Designing a nanobody against a DUF5071 protein

How can a binder cover exposed aromatic rings while also satisfying the charged side chains and loop backbone around them? That is the problem posed by this site on a DUF5071 domain-containing protein from Lachnospiraceae. Burying a ring tends to be favorable, but burying a polar group without a partner is costly. All structures and binding outcomes here are computed predictions, with no affinity measurements behind them.

Target sequence: MGTDIDTIFKMLSWNSSEKEQLRGIDEAKKIEYLSVLFQPIEDKSVWENCAKVISSKSDNELKKYMNNMFEWIKDMNWPGAFDIYARIKRMNVDCIMENYIYAIKIALKYQDINWLDYLSGLIENPEVYKLLPEEYQKLMTKYYNDFWKE

Starting nanobody: QVQLVESGGGSVQAGGSLRLSCAASGSISSIHIMAWFRQAPGKGREGVAVIQGSEMYPDAVKGRFTISQDNAKNTLYLQMNSLKPEDTAMYYCAAVLRANIDGSGFRAKNMDYWGQGTQVTVSS

Predicted starting complex, target first:
């Protein structure tokens, strides 16, 4: 008998005991439709543990959710964003490039400077850099060089 | 209220190592992100390590510096290896609160609390 989604998310809250959170993570790893784990609406207290579950999945399981992954790093202050960022950096380049280019395009359209800052970190992988259009290579290099400075 | 107190700074020769500590006290359960920043003379303050589960580092220190936490002691660490003269700076511990998780990023302007800093000097 599987634990229902509402009960799992109550266990995943960072307000729950450590024991309950670990059980919630174990239960959430069994969820087939991963979309429910991507930044669940109205309860940011579960995002950190959701990100841990997502990070445990294979590249093949995650590649259809790459837009959700890149969305999660729009604000690195969001719970789970650090784990999602690290997971993106470990993915095969083939899994990420189309969605990476799309994220840069959208961030430019809406002038989302913070998102551009965070997106730029991916160019530390030379294979990612080489696959970017030339204009995005130049743009990402600018953000990457300035990112850690005040 | 959160208080952050750094220690472990000092003078070392290039190639040496130092371990900085940041003891957190007060309402520490409200802390979401912790980070180390540094400020060299005549320069702006820059981030050198940040942690929330996973860690991030700029290229300048990647592979040489390691941020870590000991939750039992409420202490943040920065292990600094293979130190270079350009690492000379005042090093600061900083934190972002859970109440501010909808703020944008982990830049200096977004930090809710700062320590007073500890000096690191690396001579050639």
């Amino acid at each position: 008998m599987g634990t229902d989604i509402d009960t799992i998310f109550k266990m995943l809250s960072w307000n729950s005991s450590e024991k309950e959170q670990l059980r919630g993570i174990d239960e959430a790893k069994k969820i087939e439709y991963l979309s429910v784990l991507f930044q669940p609406i109205e309860d940011k207290s579960v995002w950190e543990n959701c990100a841990k579950v997502i990070s445990s999945k294979s590249d093949n399981e995650l590649k259809k959710y790459m837009n959700n992954m890149f969305e999660w790093i729009k604000d690195m202050n969001w719970p789970g964003a650090f784990d999602i960022y690290a997971r993106i950096k470990r993915m095969n380049v083939d899994c990420i490039m189309e969605n990476y280019i799309y994220a840069i395009k959208i961030a430019l359209k809406y002038q989302d400077i913070n998102w551009l800052d965070y997106l730029s970190g991916l160019i530390e992988n030379p294979e990612v850099y080489k696959l970017l259009p030339e204009e995005y290579q130049k743009l990402m290099t600018k953000y990457y060089n300035d990112f850690w400075k005040e | 209220q959160v208080q952050l107190v750094e220690s472990g700074g000092g003078s070392v020769q290039a190639g040496g190592s130092l371990r900085l500590s940041c003891a957190a006290s007060g309402s520490i359960s409200s802390i979401h992100i912790m980070a180390w920043f540094r400020q060299a003379p005549g320069k702006g303050r820059e981030g050198v390590a940040v942690i929330q589960g996973s860690e991030m580092y700029p290229d300048a220190v990647k592979g040489r510096f390691t941020i870590s936490q000991d939750n039992a002691k409420n202490t943040l660490y920065l292990q600094m290896n293979s130190l270079k003269p350009e690492d000379t700076a005042m090093y600061y511990c900083a934190a972002v609160l859970r109440a501010n998780i909808d703020g944008s990023g982990f830049r200096a302007k977004n930090m809710d609390y700062w320590g007073q800093g500890t000096q690191v000097t690396v001579s050639s």

Residues are numbered sequentially along each chain, not by an antibody scheme. Every mutation is in the binder, and each variant is built from and compared with the best design so far.

1. Q: In CDR3, S104 hydrogen-bonds to target N114. What does S104Y do?

A: Predicted affinity is about the same, so the starting design stays. The tyrosine rests against N114 without the hydrogen bond, and binder G105 gains a backbone hydrogen bond to target N77. There appears to be room for a large side chain here.

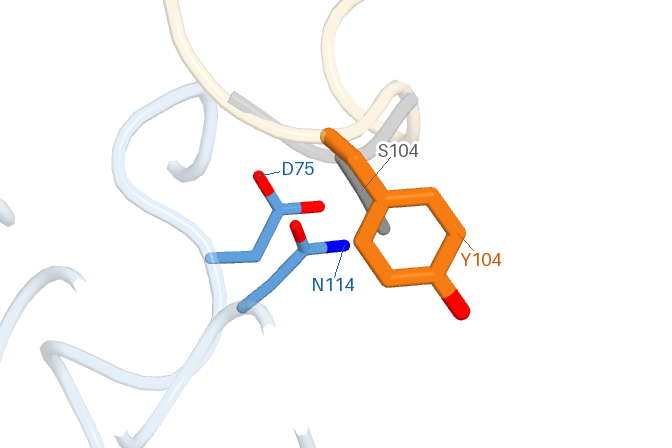
S104Y beside target D75 and N114, with the old side chain gray, the new one orange and target residues blue. The close-ups each come from a single predicted structure, whose polar contacts are dashed; only those that persist from model to model count as bonds in the text.

2. Q: In CDR1, H32 hydrogen-bonds to the backbone of target N77 and lies against N77 and P79, while CDR3's G103 only grazes target D75 and N77. How do H32D and G103T fare together?

A: The calculation strongly disfavors them, and both are dropped. No reliable binding arrangement emerges, leaving no contacts to interpret. Losing the histidine ring or restricting the glycine's flexible backbone could each be responsible.

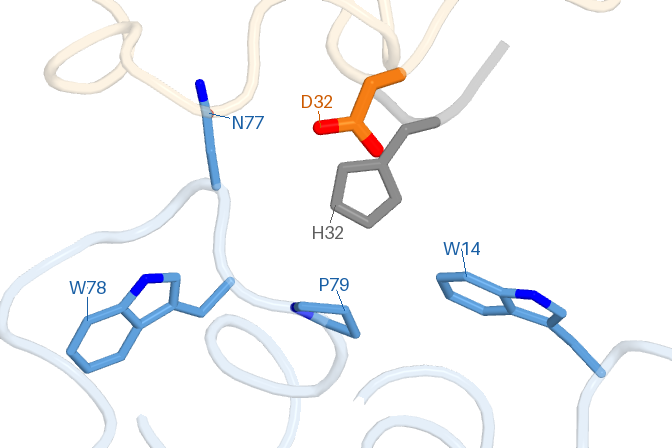
H32D with target W14, N77, W78 and P79.

3. Q: In CDR3, R98 touches target W14, and I101 sits against target W14, K44 and P79. What follows from R98A with I101A?

A: The pair is predicted to weaken binding and is not kept. A98 still reaches W14, but A101 retains only P79, and binder Q52 loses its hydrogen bond to target E48. Reduced nonpolar coverage is a plausible cause, though the mutations are not tested separately.

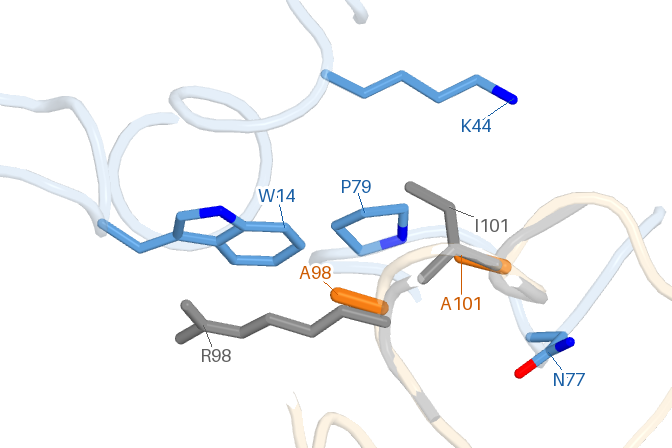
I101A and R98A with target W14, K44, N77 and P79.

4. Q: CDR1's I33 leans on target N77, while CDR2's S54 touches target F82 and hydrogen-bonds to target D83. What is the effect of I33S plus S54D?

A: This variant is expected to be a much weaker binder and is set aside. S33 hardly reaches N77, and D54 keeps F82 but loses the bond to D83. Binder F106 also loses touch with target F147. An aspartate beside D83 probably brings repulsion, and the smaller residue at 33 may add to the cost.

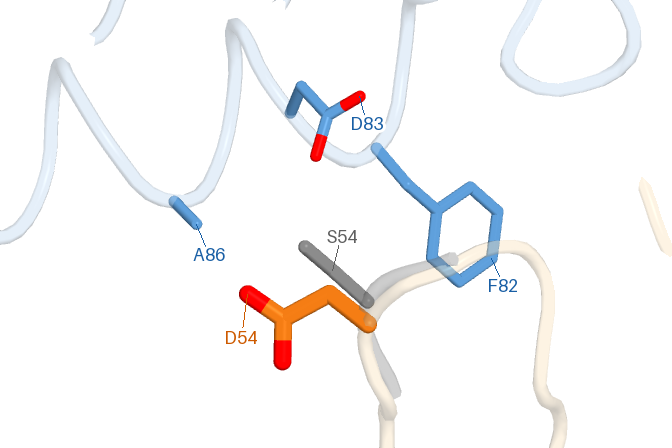
S54D with target F82, D83 and A86.

5. Q: CDR3's F106 nestles among target M76, F82, Y118, F147 and W148, and binder I33 contacts target N77. What happens with I33G and F106Y?

A: Predicted affinity decreases sharply, and neither is retained. The model cannot place the binder with confidence. A hydroxyl may be unwelcome in that largely nonpolar pocket, but removing the side chain at 33 could also explain the result.

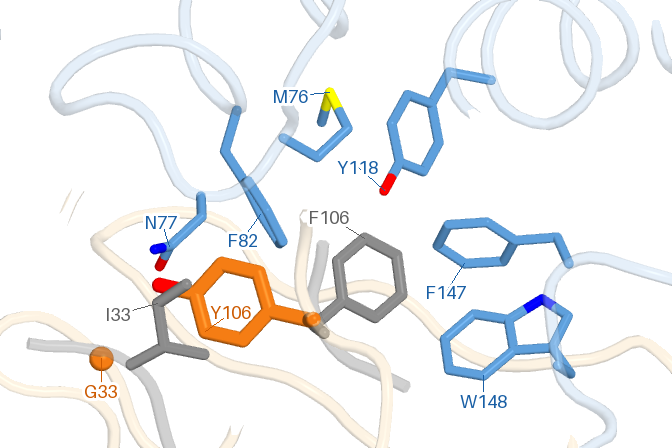
F106Y and I33G with target M76, N77, F82, Y118, F147 and W148.

6. Q: What does I33L do alone, replacing the isoleucine that meets target N77?

A: The calculation shows no clear preference, so isoleucine remains. Leucine contacts target F82 instead of N77. A nonpolar side chain of the same size seems able to trade one neighbor for another.

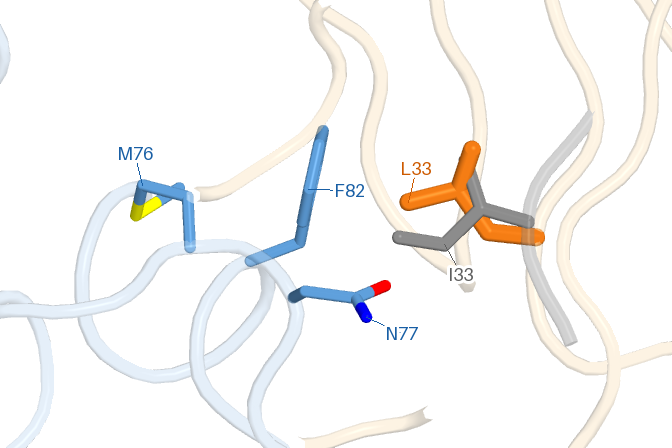
I33L with target M76, N77 and F82.

7. Q: In CDR2, V50 lies against target F82 and W148. How does V50P compare?

A: It is predicted to bind worse, and valine stays. Proline keeps F82 but loses W148, and the backbone hydrogen bond between binder G47 and W148 disappears. New hydrogen bonds from binder F106 and R107 to target Y118 and N114, respectively, do not compensate. Proline probably covers the rings less well and may distort its strand.

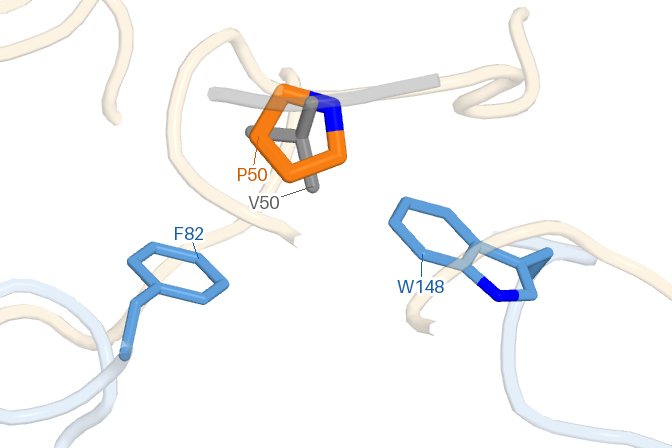
V50P with target F82 and W148.

8. Q: CDR2's Y57 just brushes target W148, and binder R98 rests on target W14. What comes of Y57W with R98Q?

A: The pair is predicted to weaken binding greatly and is discarded. The modelled complex is too uncertain to show why. Either the extra bulk at 57 or the lost positive charge at 98 might matter.

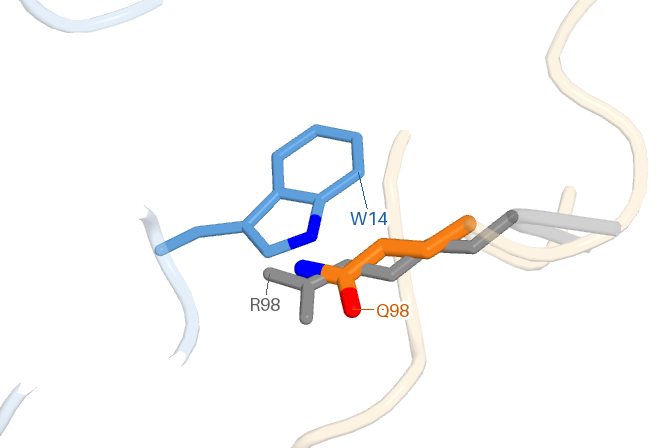
R98Q with target W14.

9. Q: What does R98K do to the pairing of binder R98 with target W14?

A: Predicted affinity increases, making this the best design so far. Lysine still touches W14, while binder I101 and S104 gain backbone hydrogen bonds to target W78 and D75, respectively. Binder D102 also ends up near the like-charged D75. Lysine keeps the positive charge with a slimmer tip, which may let CDR3 settle more closely.

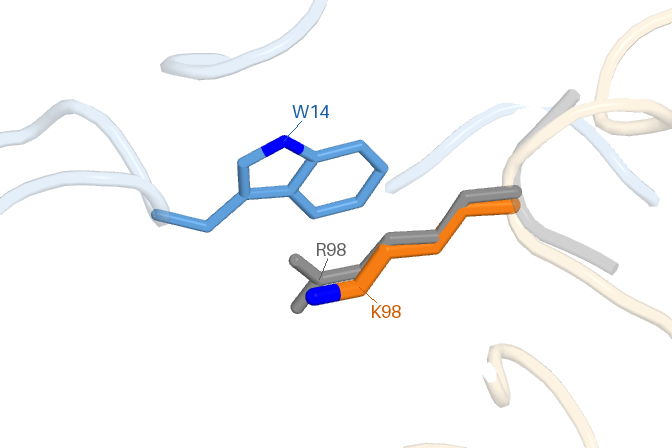
R98K with target W14.

10. Q: Binder D102 now forms a salt bridge with target K44 and a hydrogen bond to target W78, and lies near target D75. Binder S104 makes backbone hydrogen bonds to target D75 and Y118. What about D102G with S104G?

A: The calculation favors this variant, and both mutations join R98K. G104 preserves the backbone bonds, and G102 makes one to target N77. Binder Q52 trades target E48 for contacts with target P79 and G80. Relief of repulsion from D75, or added flexibility, may outweigh the lost salt bridge, but neither mutation can be credited alone.

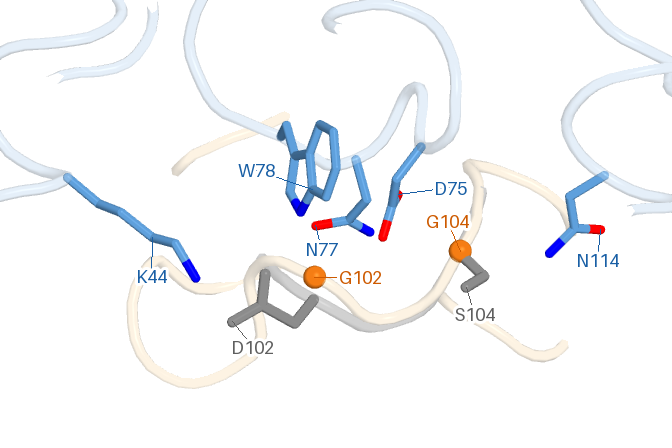
S104G and D102G with target K44, D75, N77, W78 and N114.

11. Q: CDR2's Q52 now hydrogen-bonds to the backbone of target W78 and G80 and touches target P79 and F82. Binder G104 holds target D75 and Y118 through backbone bonds. How do Q52N and G104K fare?

A: The variant is predicted to bind better and becomes the best design so far. N52 hydrogen-bonds to target E48 and stays against F82, while K104 keeps the same backbone bonds. Binder I33 regains a contact with F82. The shorter amide may fit more neatly, or lysine may suit the acidic surroundings, although it forms no salt bridge.

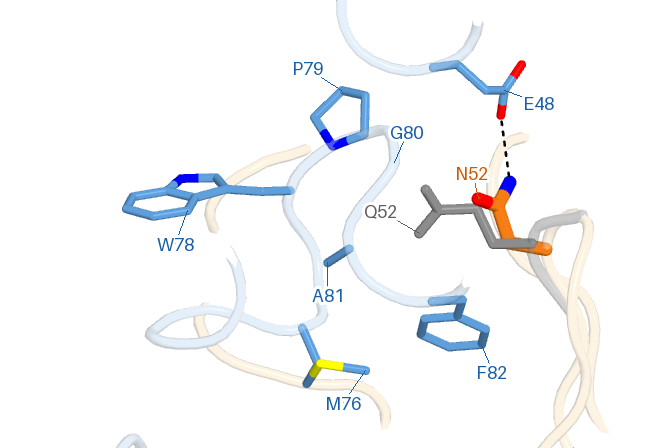
Q52N with target E48, W78, P79, G80 and F82.

12. Q: Binder I101 still meets target W14, K44 and P79. What is the effect of I101L?

A: A much weaker binder is expected, so isoleucine is retained. Leucine keeps W14 and P79 but loses K44, and binder G102 loses its backbone bond to target N77. Because the two side chains are isomers, shape is the likely issue: isoleucine's branching may both fit this surface and steady the loop.

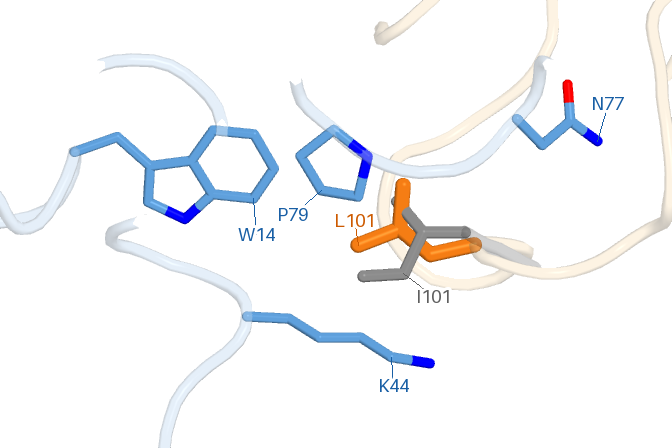
I101L with target W14, K44, N77 and P79.

13. Q: Binder N52 bonds to target E48 and sits against target F82. What does N52S change?

A: Predicted binding is essentially unchanged, and asparagine stays. Serine keeps F82 without the E48 bond, and binder M56 regains contact with F82. The E48 bond therefore looks dispensable, and is unlikely by itself to explain the gain in variant 11.

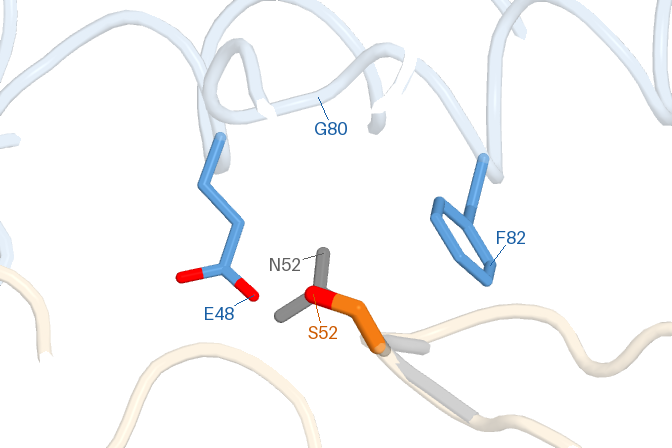
N52S with target E48, G80 and F82.

14. Q: Binder I33 now touches target N77 and F82, and binder I101 spans target W14, K44 and P79. What results from I33T with I101V?

A: The pair is strongly disfavored by the calculation and is left behind. T33 has no lasting target contact, V101 reaches only P79, and binder H32 loses its bond to the N77 backbone. Both replacements keep isoleucine's branch near the backbone but are shorter, suggesting that reach matters at one or both positions.

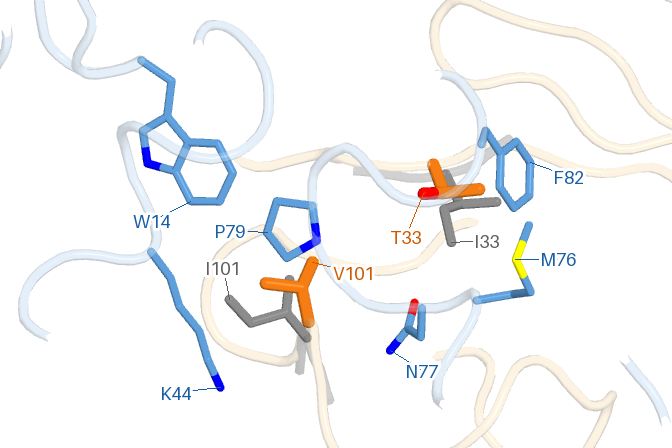
I101V and I33T with target W14, K44, M76, N77, P79 and F82.

15. Q: Binder H32 bonds to the backbone of target N77 and lies on target P79, while binder V50 covers target F82 and W148. How do H32S and V50G perform?

A: Predicted affinity decreases markedly, and neither is adopted. S32 only skims N77, G50 scarcely meets either ring, and binder N52 loses its bond to target E48. Shrinking both side chains probably leaves gaps, though their shares of the loss are unknown.

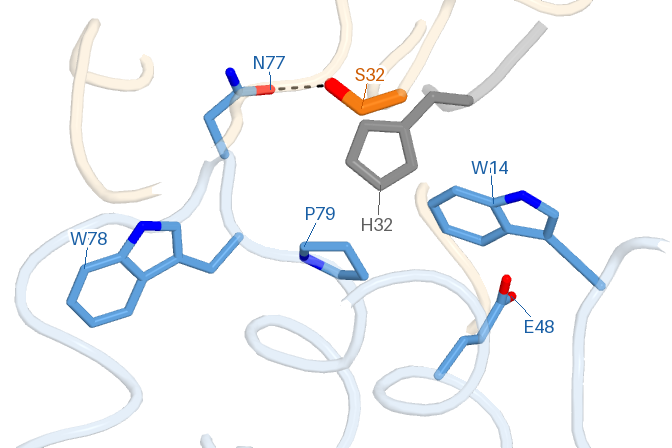
H32S with target W14, E48, N77, W78 and P79.

The best design overall is variant 11, which carries Q52N, R98K, D102G and S104K relative to the start. It is predicted to bind far better than the starting nanobody, and its interface is modelled with confidence.

Final sequence: QVQLVESGGGSVQAGGSLRLSCAASGSISSIHIMAWFRQAPGKGREGVAVINGSEMYPDAVKGRFTISQDNAKNTLYLQMNSLKPEDTAMYYCAAVLKANIGGKGFRAKNMDYWGQGTQVTVSS

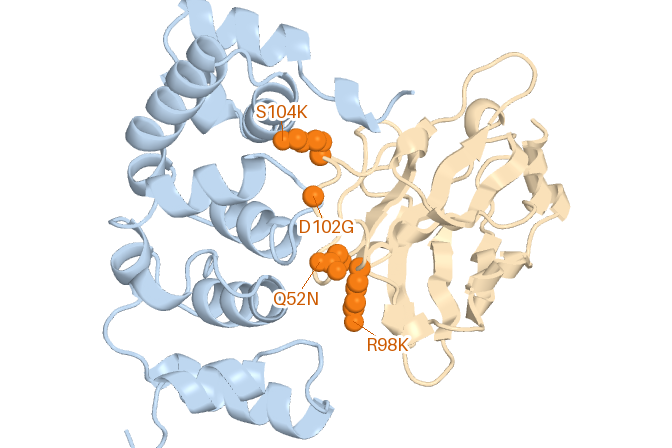
The final complex, with the target pale blue, the binder pale orange and side chains that differ from the start as orange spheres.

What does this target want from a binder? The predictions favor nonpolar coverage of its aromatic patch around F82, F147 and W148, supplied by binder F106, V50 and M56. They favor isoleucine at binder 101, against target W14, K44 and P79, and isoleucine or leucine at 33. Histidine at 32 and serine at 54 are worth retaining, although they are changed only in pairs.

In CDR3, the calculation prefers lysine to arginine at 98, and the favored designs make backbone hydrogen bonds to the target loop around D75 and N77. Glycine at 102 and lysine at 104 belong to the best combination, though 104 accepts varied side chains. Position 52 takes asparagine or serine. Salt bridges from binder K62 to target E124 and from binder R107 to target D117 are present in both the starting and final designs, but are untested.

The predictions argue against leucine at 101 and proline at 50. With less certainty, because the mutations come in pairs, they also argue against shrinking 32, 33, 50 or 101, placing an acid beside target D83, or adding a hydroxyl to binder F106.